Designing a minibinder against a Methylobacterium DUF6894 protein

The surface covered by this binder has two characters: a loop rich in charged residues, and beside it a largely hydrophobic patch where a helix meets the strands, with arginines at its rim. It belongs to a DUF6894 domain-containing protein from Methylobacterium.

Target sequence: MPRFFIDLHDGTELVRDKDGYDLPSLEAARSQAVKIMTRIAQGLSDRPGRQDYIAAVRDDAGVVRMRFRVSLDAGPVG

Starting binder, with 77 residues and three helices: GKVIEVSKKERKKVKAKAKAFGDFGFLVERMVLAYLAKDKKNAERYKKILKRFAPNILPFIEKIMKELEEERKKEKQ

Predicted complex (target, then binder):
């Protein structure tokens, strides 16, 4: 079974996934990352200003196969 | 401290317990695994994420971590 790793980054701090997850496909890894990022997006609305959160899905060869970015910019224009 | 290996048996237990946390299950699993591996830096990084986005579940995660650590101690007798 393929193994995927989901790293998380908030713009200042990276959490590298050292354990990974046995998932049947890249699509399953995508679904997992989307679920996490959707819940993070809900939490970003609790503060004003610009916020970014990034998830990177790596395969067992260490290659980033996808990257997700959730961005909230809730402030004045400019 | 030095990072230690987490057994396959322990990984299965963590995965099963983490399912109770829905969409956050992946993060809970990682926090508990880092705790069991004595990886203090990664455990704190996952805790910070969960504290921000799901603070109400932290006490339950801490109970799981203590329970599994106590099980590990009993198996070493």
């Amino acid at each position: 079974m393929p193994r995927f790793f989901i790293d998380l980054h908030d713009g200042t701090e990276l959490v590298r996934d050292k354990d990974g997850y046995d998932l049947p496909s890249l699509e399953a890894a995508r679904s997992q990352a989307v679920k996490i990022m959707t819940r993070i997006a809900q939490g970003l609305s609790d503060r004003p200003g610009r916020q970014d959160y990034i998830a990177a899905v790596r395969d067992d060869a260490g290659v980033v196969r996808m990257r997700f970015r959730v961005s909230l910019d809730a402030g004045p224009v400019g | 401290g030095k990072v230690i290996e987490v057994s396959k048996k322990e990984r299965k237990k963590v995965k099963a317990k983490a399912k109770a946390f829905g969409d956050f299950g992946f993060l809970v699993e990682r926090m508990v695994l880092a705790y069991l591996a004595k990886d203090k830096k990664n455990a704190e990084r996952y805790k910070k994420i969960l504290k921000r986005f799901a603070p109400n579940i932290l006490p339950f995660i801490e109970k799981i971590m203590k329970e599994l650590e106590e099980e590990r101690k009993k198996e070493k007798q």

None of these binders has been made or tested, so all structures and effects on binding are predictions. Each variant is compared with the parent sequence, meaning the best design up to that point.

The first variant combines K15S in binder helix 1 with F26M in helix 2, and the modelled interface deteriorates sharply. Binder Lys15 has no steady contact with the target, whereas Phe26 rests against target Ile6, Tyr21 and Ile36. The variant cannot be placed reliably on the target. Loss of the aromatic ring is a plausible cause, but the two substitutions cannot be judged separately.

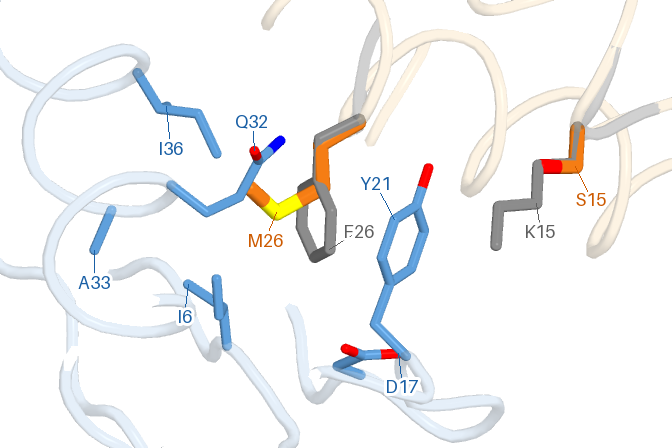
K15S and F26M overlaid on the parent pose near target Ile6, Tyr21 and Ile36, with old side chains gray, new ones orange and target residues blue. Throughout, dashed lines are the polar contacts of just the one model drawn; only those that persist from model to model count as bonds in the text.

R30Q, in helix 2, is predicted to bind far more weakly. Binder Arg30 lies along the charged loop, forming a salt bridge with target Asp17 and a hydrogen bond to the backbone of Gly20. Glutamine is shorter and neutral, and with it no dependable binding arrangement emerges, which suggests that the positive charge matters.

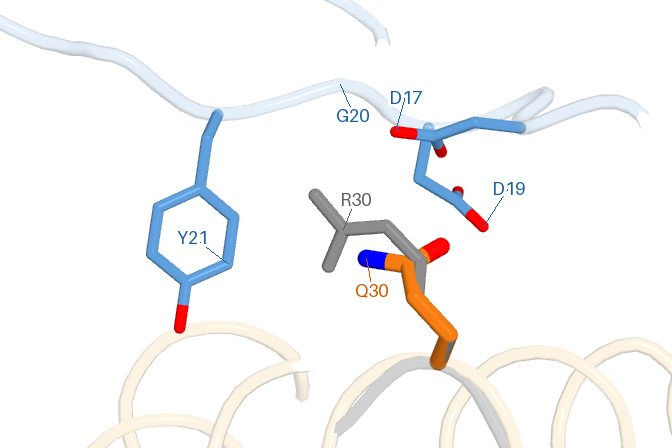
R30Q overlaid on the parent pose, with target Asp17, Asp19, Gly20 and Tyr21.

With F53I, in helix 3, the modelled interface improves. Binder Phe53 contacts target Ile40, Gly43, Leu44 and Tyr53, and isoleucine keeps only Ile40 and Gly43. Elsewhere, binder Lys48 trades its salt bridge with target Glu13 for one with Asp10 and a hydrogen bond to Thr12. Binder Asn42 reaches target Val15, while binder Arg52 loses a hydrogen bond to target Gln51. The smaller hydrophobic side chain may let the helix settle differently. F53I enters the parent sequence.

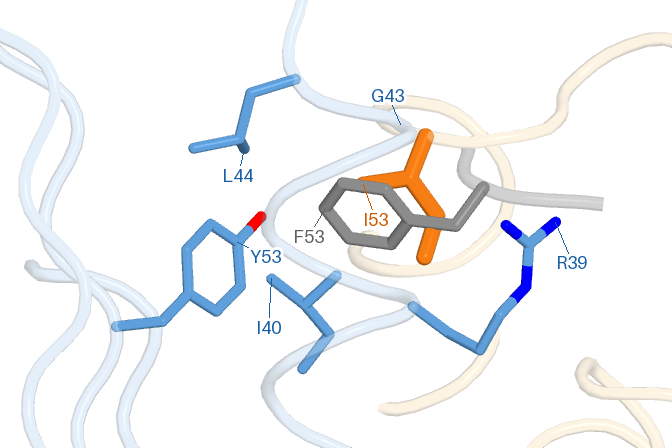
F53I with target Ile40, Gly43, Leu44 and Tyr53.

F26W together with R30M is computed to be strongly unfavorable. In the parent, Phe26 lies against target Tyr21 and Ile36, and Arg30 pairs with target Asp17. The variant has no convincing placement. Tryptophan adds bulk and methionine removes a charge, and either or both could be responsible.

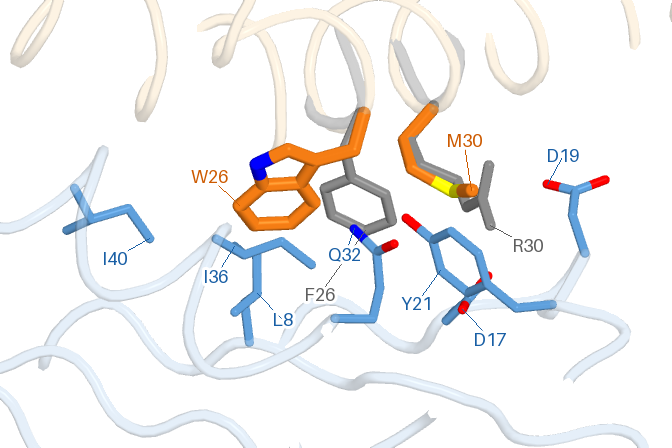
F26W and R30M overlaid on the parent pose, with target Asp17, Tyr21 and Ile36.

I53N is predicted to bind much more weakly. Binder Ile53 covers target Ile40 and Gly43, and with asparagine the binder's location becomes uncertain. The two side chains are similar in size, so the likely problem is a polar amide facing a nonpolar surface.

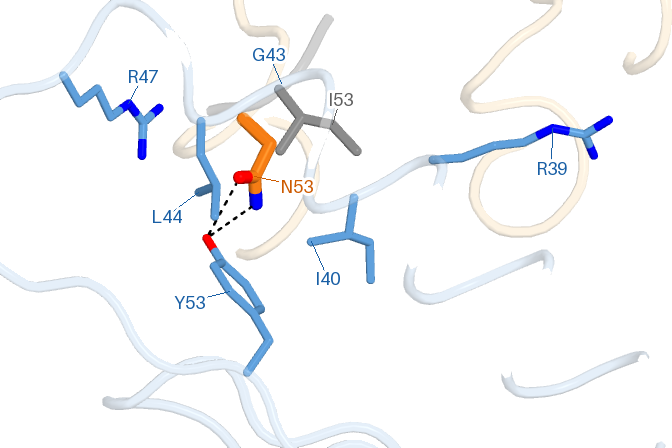
I53N with target Arg39, Ile40, Gly43 and Leu44.

R30K leaves the modelled interface about as good as before. Lysine keeps the salt bridge with target Asp17, the hydrogen bond to the Gly20 backbone and the contact with Tyr21, while leaning on Asp17 in place of Asp19. Either positive side chain appears to serve. The parent sequence retains arginine.

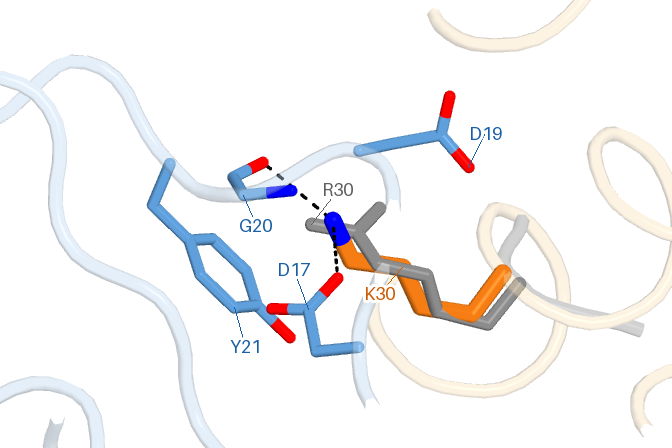
R30K with target Asp17, Asp19, Gly20 and Tyr21.

The variant carrying both F24E and R30K is predicted to bind much more tightly. Binder Phe24, in helix 2, simply rests against target Arg39, whereas glutamate keeps that contact and adds a salt bridge, displacing binder Asp23 as the charge partner. Binder Lys30 behaves as before. In helix 3, Ile49 gains contact with target Ile40, Arg52 regains its hydrogen bond to target Gln51, and the Ile53 backbone forms one with target Arg39. Because R30K alone makes little difference on the same parent, the gain probably comes from F24E and its complementary charge. Both substitutions are carried forward.

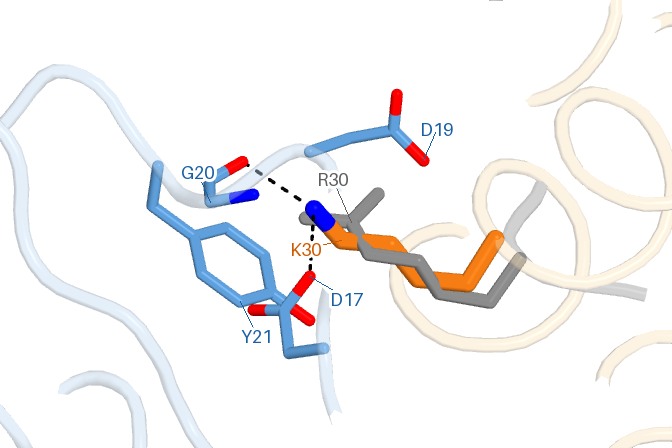
R30K in the double variant, with target Asp17, Asp19, Gly20 and Tyr21.

Y46L, in helix 3, is computed to be unfavorable. Leucine touches target Val15 as tyrosine does, but binder Asn42, Lys48 and Ile49 lose their respective contacts with target Val15, Thr12 and Ile40. The larger ring may help position the helix for its neighbors, and the parent keeps Tyr46.

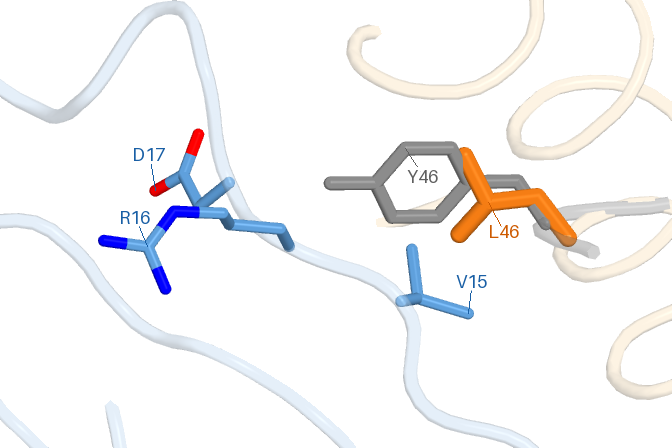
Y46L with target Val15, Arg16 and Asp17.

With R11V and E24V, the modelled interface deteriorates. Binder Arg11, in helix 1, forms a salt bridge with target Asp19, and valine there makes no lasting contact. Binder Val24 still touches target Arg39 but cannot pair with its charge, a role that returns to binder Asp23. Contacts with target Gln32, Ile40 and Leu44 also disappear. Each substitution removes a salt bridge, so the cost cannot be assigned to just one.

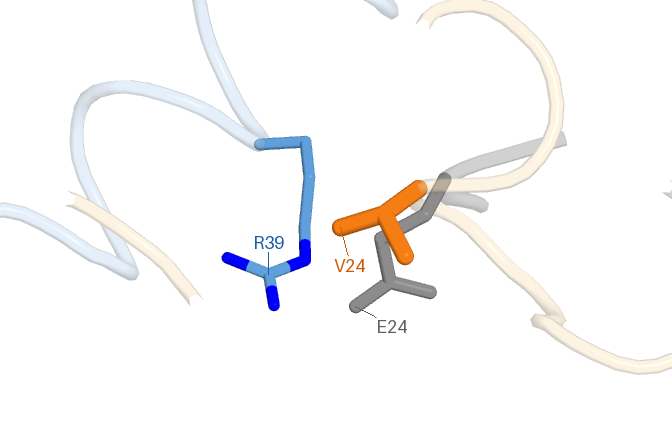
E24V with target Arg39.

V3E, in the binder's N-terminal loop, is computed to be roughly neutral. Valine only grazes target Lys18, whereas glutamate forms a salt bridge with it, and binder Arg52 loses contact with target Leu44. A new charge pair need not help, perhaps because it must repay the cost of shedding water and ordering a loop. The substitution is not kept.

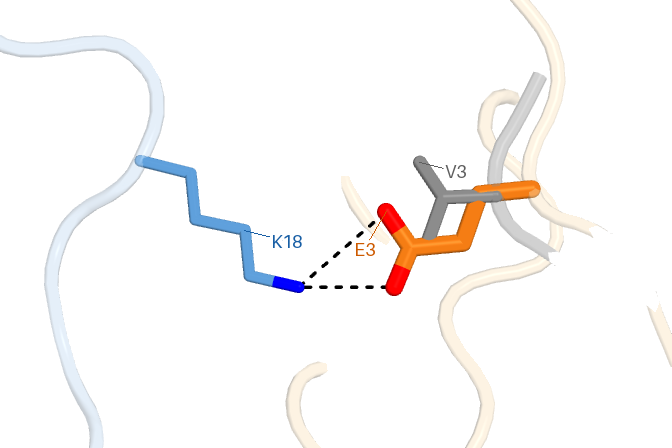
V3E with target Lys18.

On substituting I53E, the modelled interface deteriorates greatly. Glutamate lies against target Arg39 without forming a salt bridge, and gives up the backbone hydrogen bond to that residue as well as the packing with Ile40 and Gly43. Other helix 3 contacts fall away, although binder Arg52 gains a hydrogen bond to target Tyr53. As with asparagine, the inference is that this site needs a hydrophobic side chain.

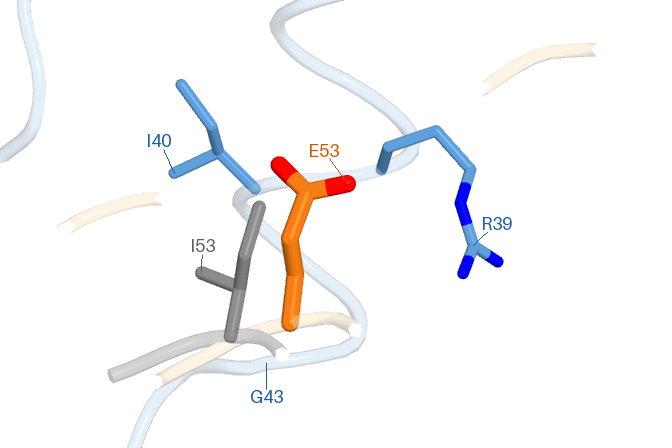
I53E with target Arg39, Ile40 and Gly43.

K30I combined with N42E is predicted to bind far more weakly. Both original residues hold the charged loop, Lys30 through target Asp17, Gly20 and Tyr21, and Asn42 through target Val15 and the Arg16 backbone. No trustworthy complex is obtained for the variant. Removing a positive charge and adding a negative one may each suit this mostly acidic loop poorly.

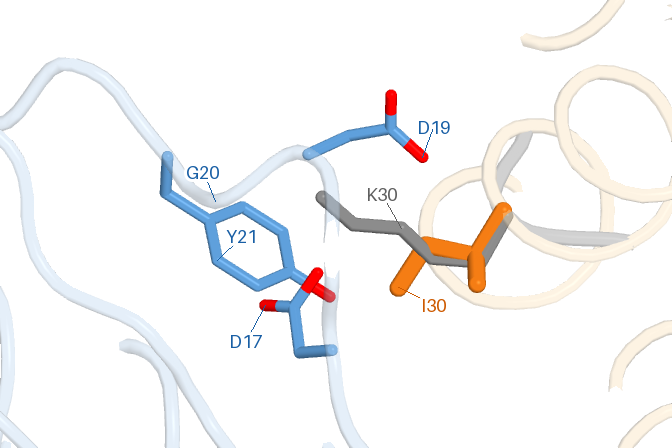
K30I overlaid on the parent pose, with target Asp17, Asp19, Gly20 and Tyr21.

N42R, in helix 3, is computed to be favorable. Arginine gives up the hydrogen bond to the target Arg16 backbone but keeps the Val15 contact, runs alongside Lys18 and forms a salt bridge with Asp19. That pairing apparently outweighs the nearby like charge of Lys18. N42R joins the parent sequence.

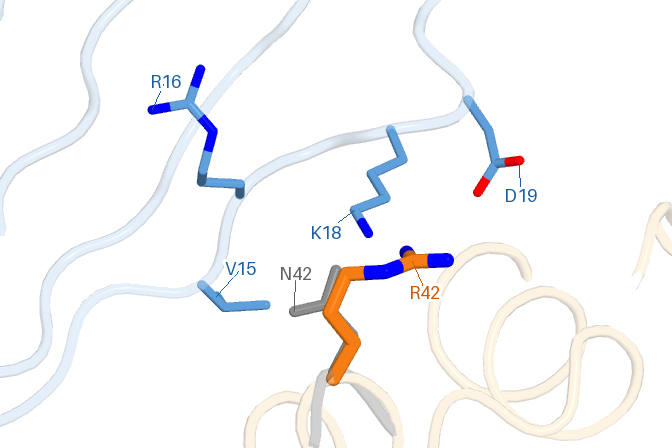
N42R with target Val15, Arg16, Lys18 and Asp19.

With R11Y, the modelled interface deteriorates sharply. The salt bridge from binder Arg11 to target Asp19 is lost, and tyrosine merely brushes Gly20. Farther away, binder Ile49 parts from target Tyr53 and binder Ile53 from target Ile40. The charge at position 11 seems to matter even with binder Arg42 available to the same aspartate.

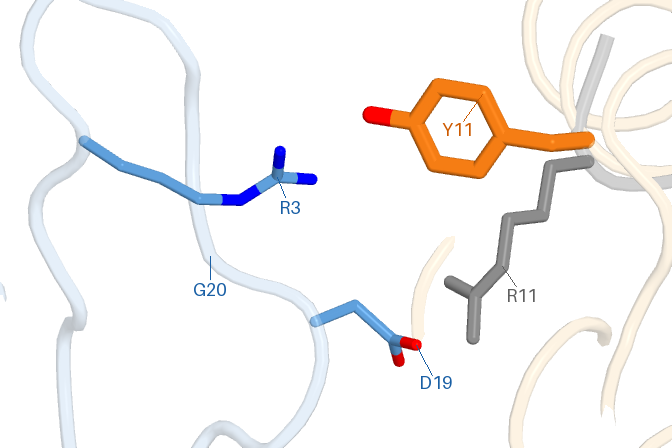
R11Y with target Arg3, Asp19 and Gly20.

The charge reversal E24R is computed to be strongly unfavorable. It replaces the salt bridge to target Arg39 with two positive charges close together, and the binder Ile53 backbone loses its hydrogen bond to that arginine. Binder Asp23 pairs with Arg39 again, but this apparently cannot offset the lost attraction and likely repulsion.

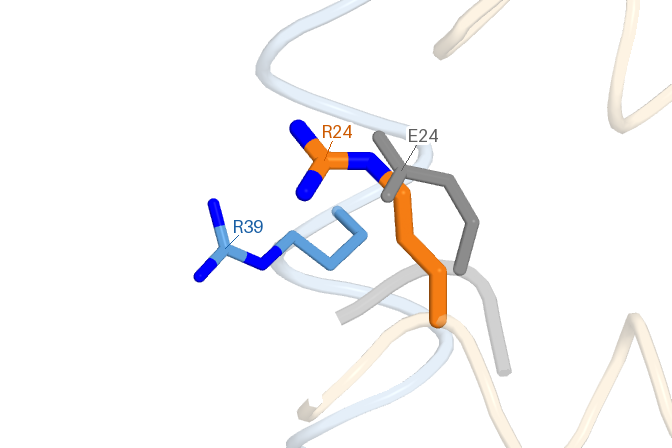
E24R with target Arg39.

R52Y, in helix 3, is predicted to bind much more weakly. In the current parent, Arg52 lies across target Leu44, Arg47 and Tyr53, with hydrogen bonds to the latter two. Tyrosine touches and hydrogen bonds to Arg47 alone. The salt bridge from binder Arg45 to target Glu13 also goes, as does the contact of binder Ile53 with target Gly43. Removing a like charge beside Arg47 seems worth less than the reach of arginine.

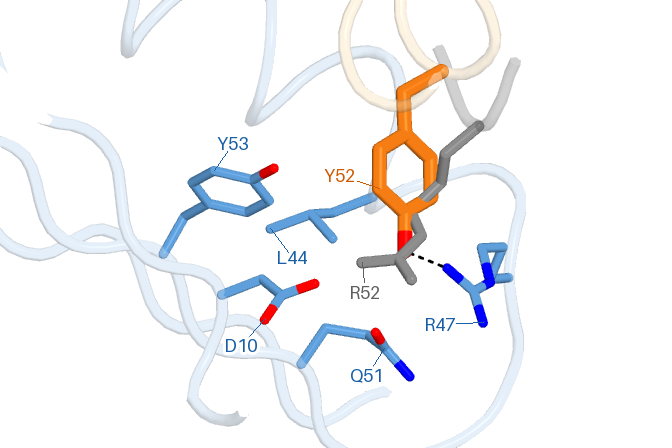
R52Y with target Leu44, Arg47 and Tyr53.

I49A, also in helix 3, is computed to be highly unfavorable. Binder Ile49 sits among target Leu8, Ile40 and Tyr53, where helix and strands meet. With alanine the binder finds no well-defined position, probably because a methyl group cannot fill this hydrophobic site.

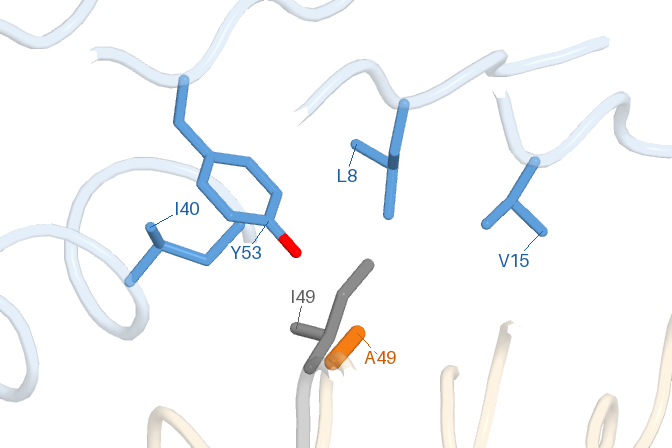
I49A overlaid on the parent pose, with target Leu8, Val15, Ile40 and Tyr53.

The best design overall carries F24E, R30K, N42R and F53I. Its interface is modelled with confidence, and it is predicted to bind much more tightly than the starting binder.

Final sequence: GKVIEVSKKERKKVKAKAKAFGDEGFLVEKMVLAYLAKDKKRAERYKKILKRIAPNILPFIEKIMKELEEERKKEKQ

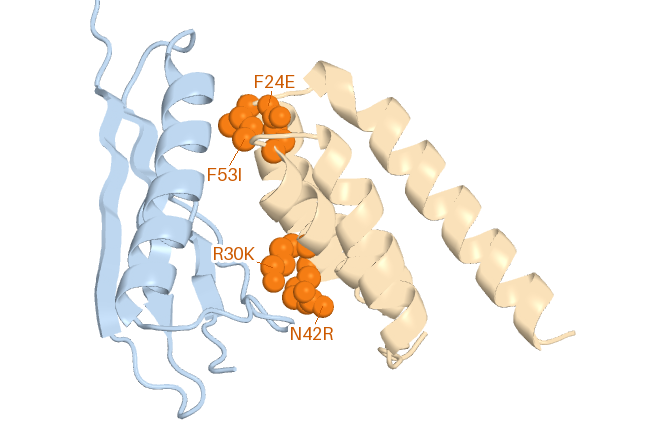
The final complex, with the target pale blue, the binder pale orange and side chains that differ from the start as orange spheres.

Against this target, the predictions favor positive side chains facing the acidic residues of the loop: lysine or arginine at binder position 30 for target Asp17, and arginines at 11 and 42 for target Asp19. Opposite target Arg39 they favor glutamate at 24. Over the hydrophobic patch around target Ile40 they favor isoleucines at 49 and 53, flanked by tyrosine at 46 and arginine at 52. Phenylalanine at 26 is prudent to keep against target Tyr21 and Ile36, although it is only ever changed alongside another residue.

The predictions disfavor removing the positive charge at 11 or 30, introducing one at 24, shrinking 49 to alanine, or making 53 polar. Leucine at 46 and tyrosine at 52 are also computed to weaken binding, even though both still touch the target.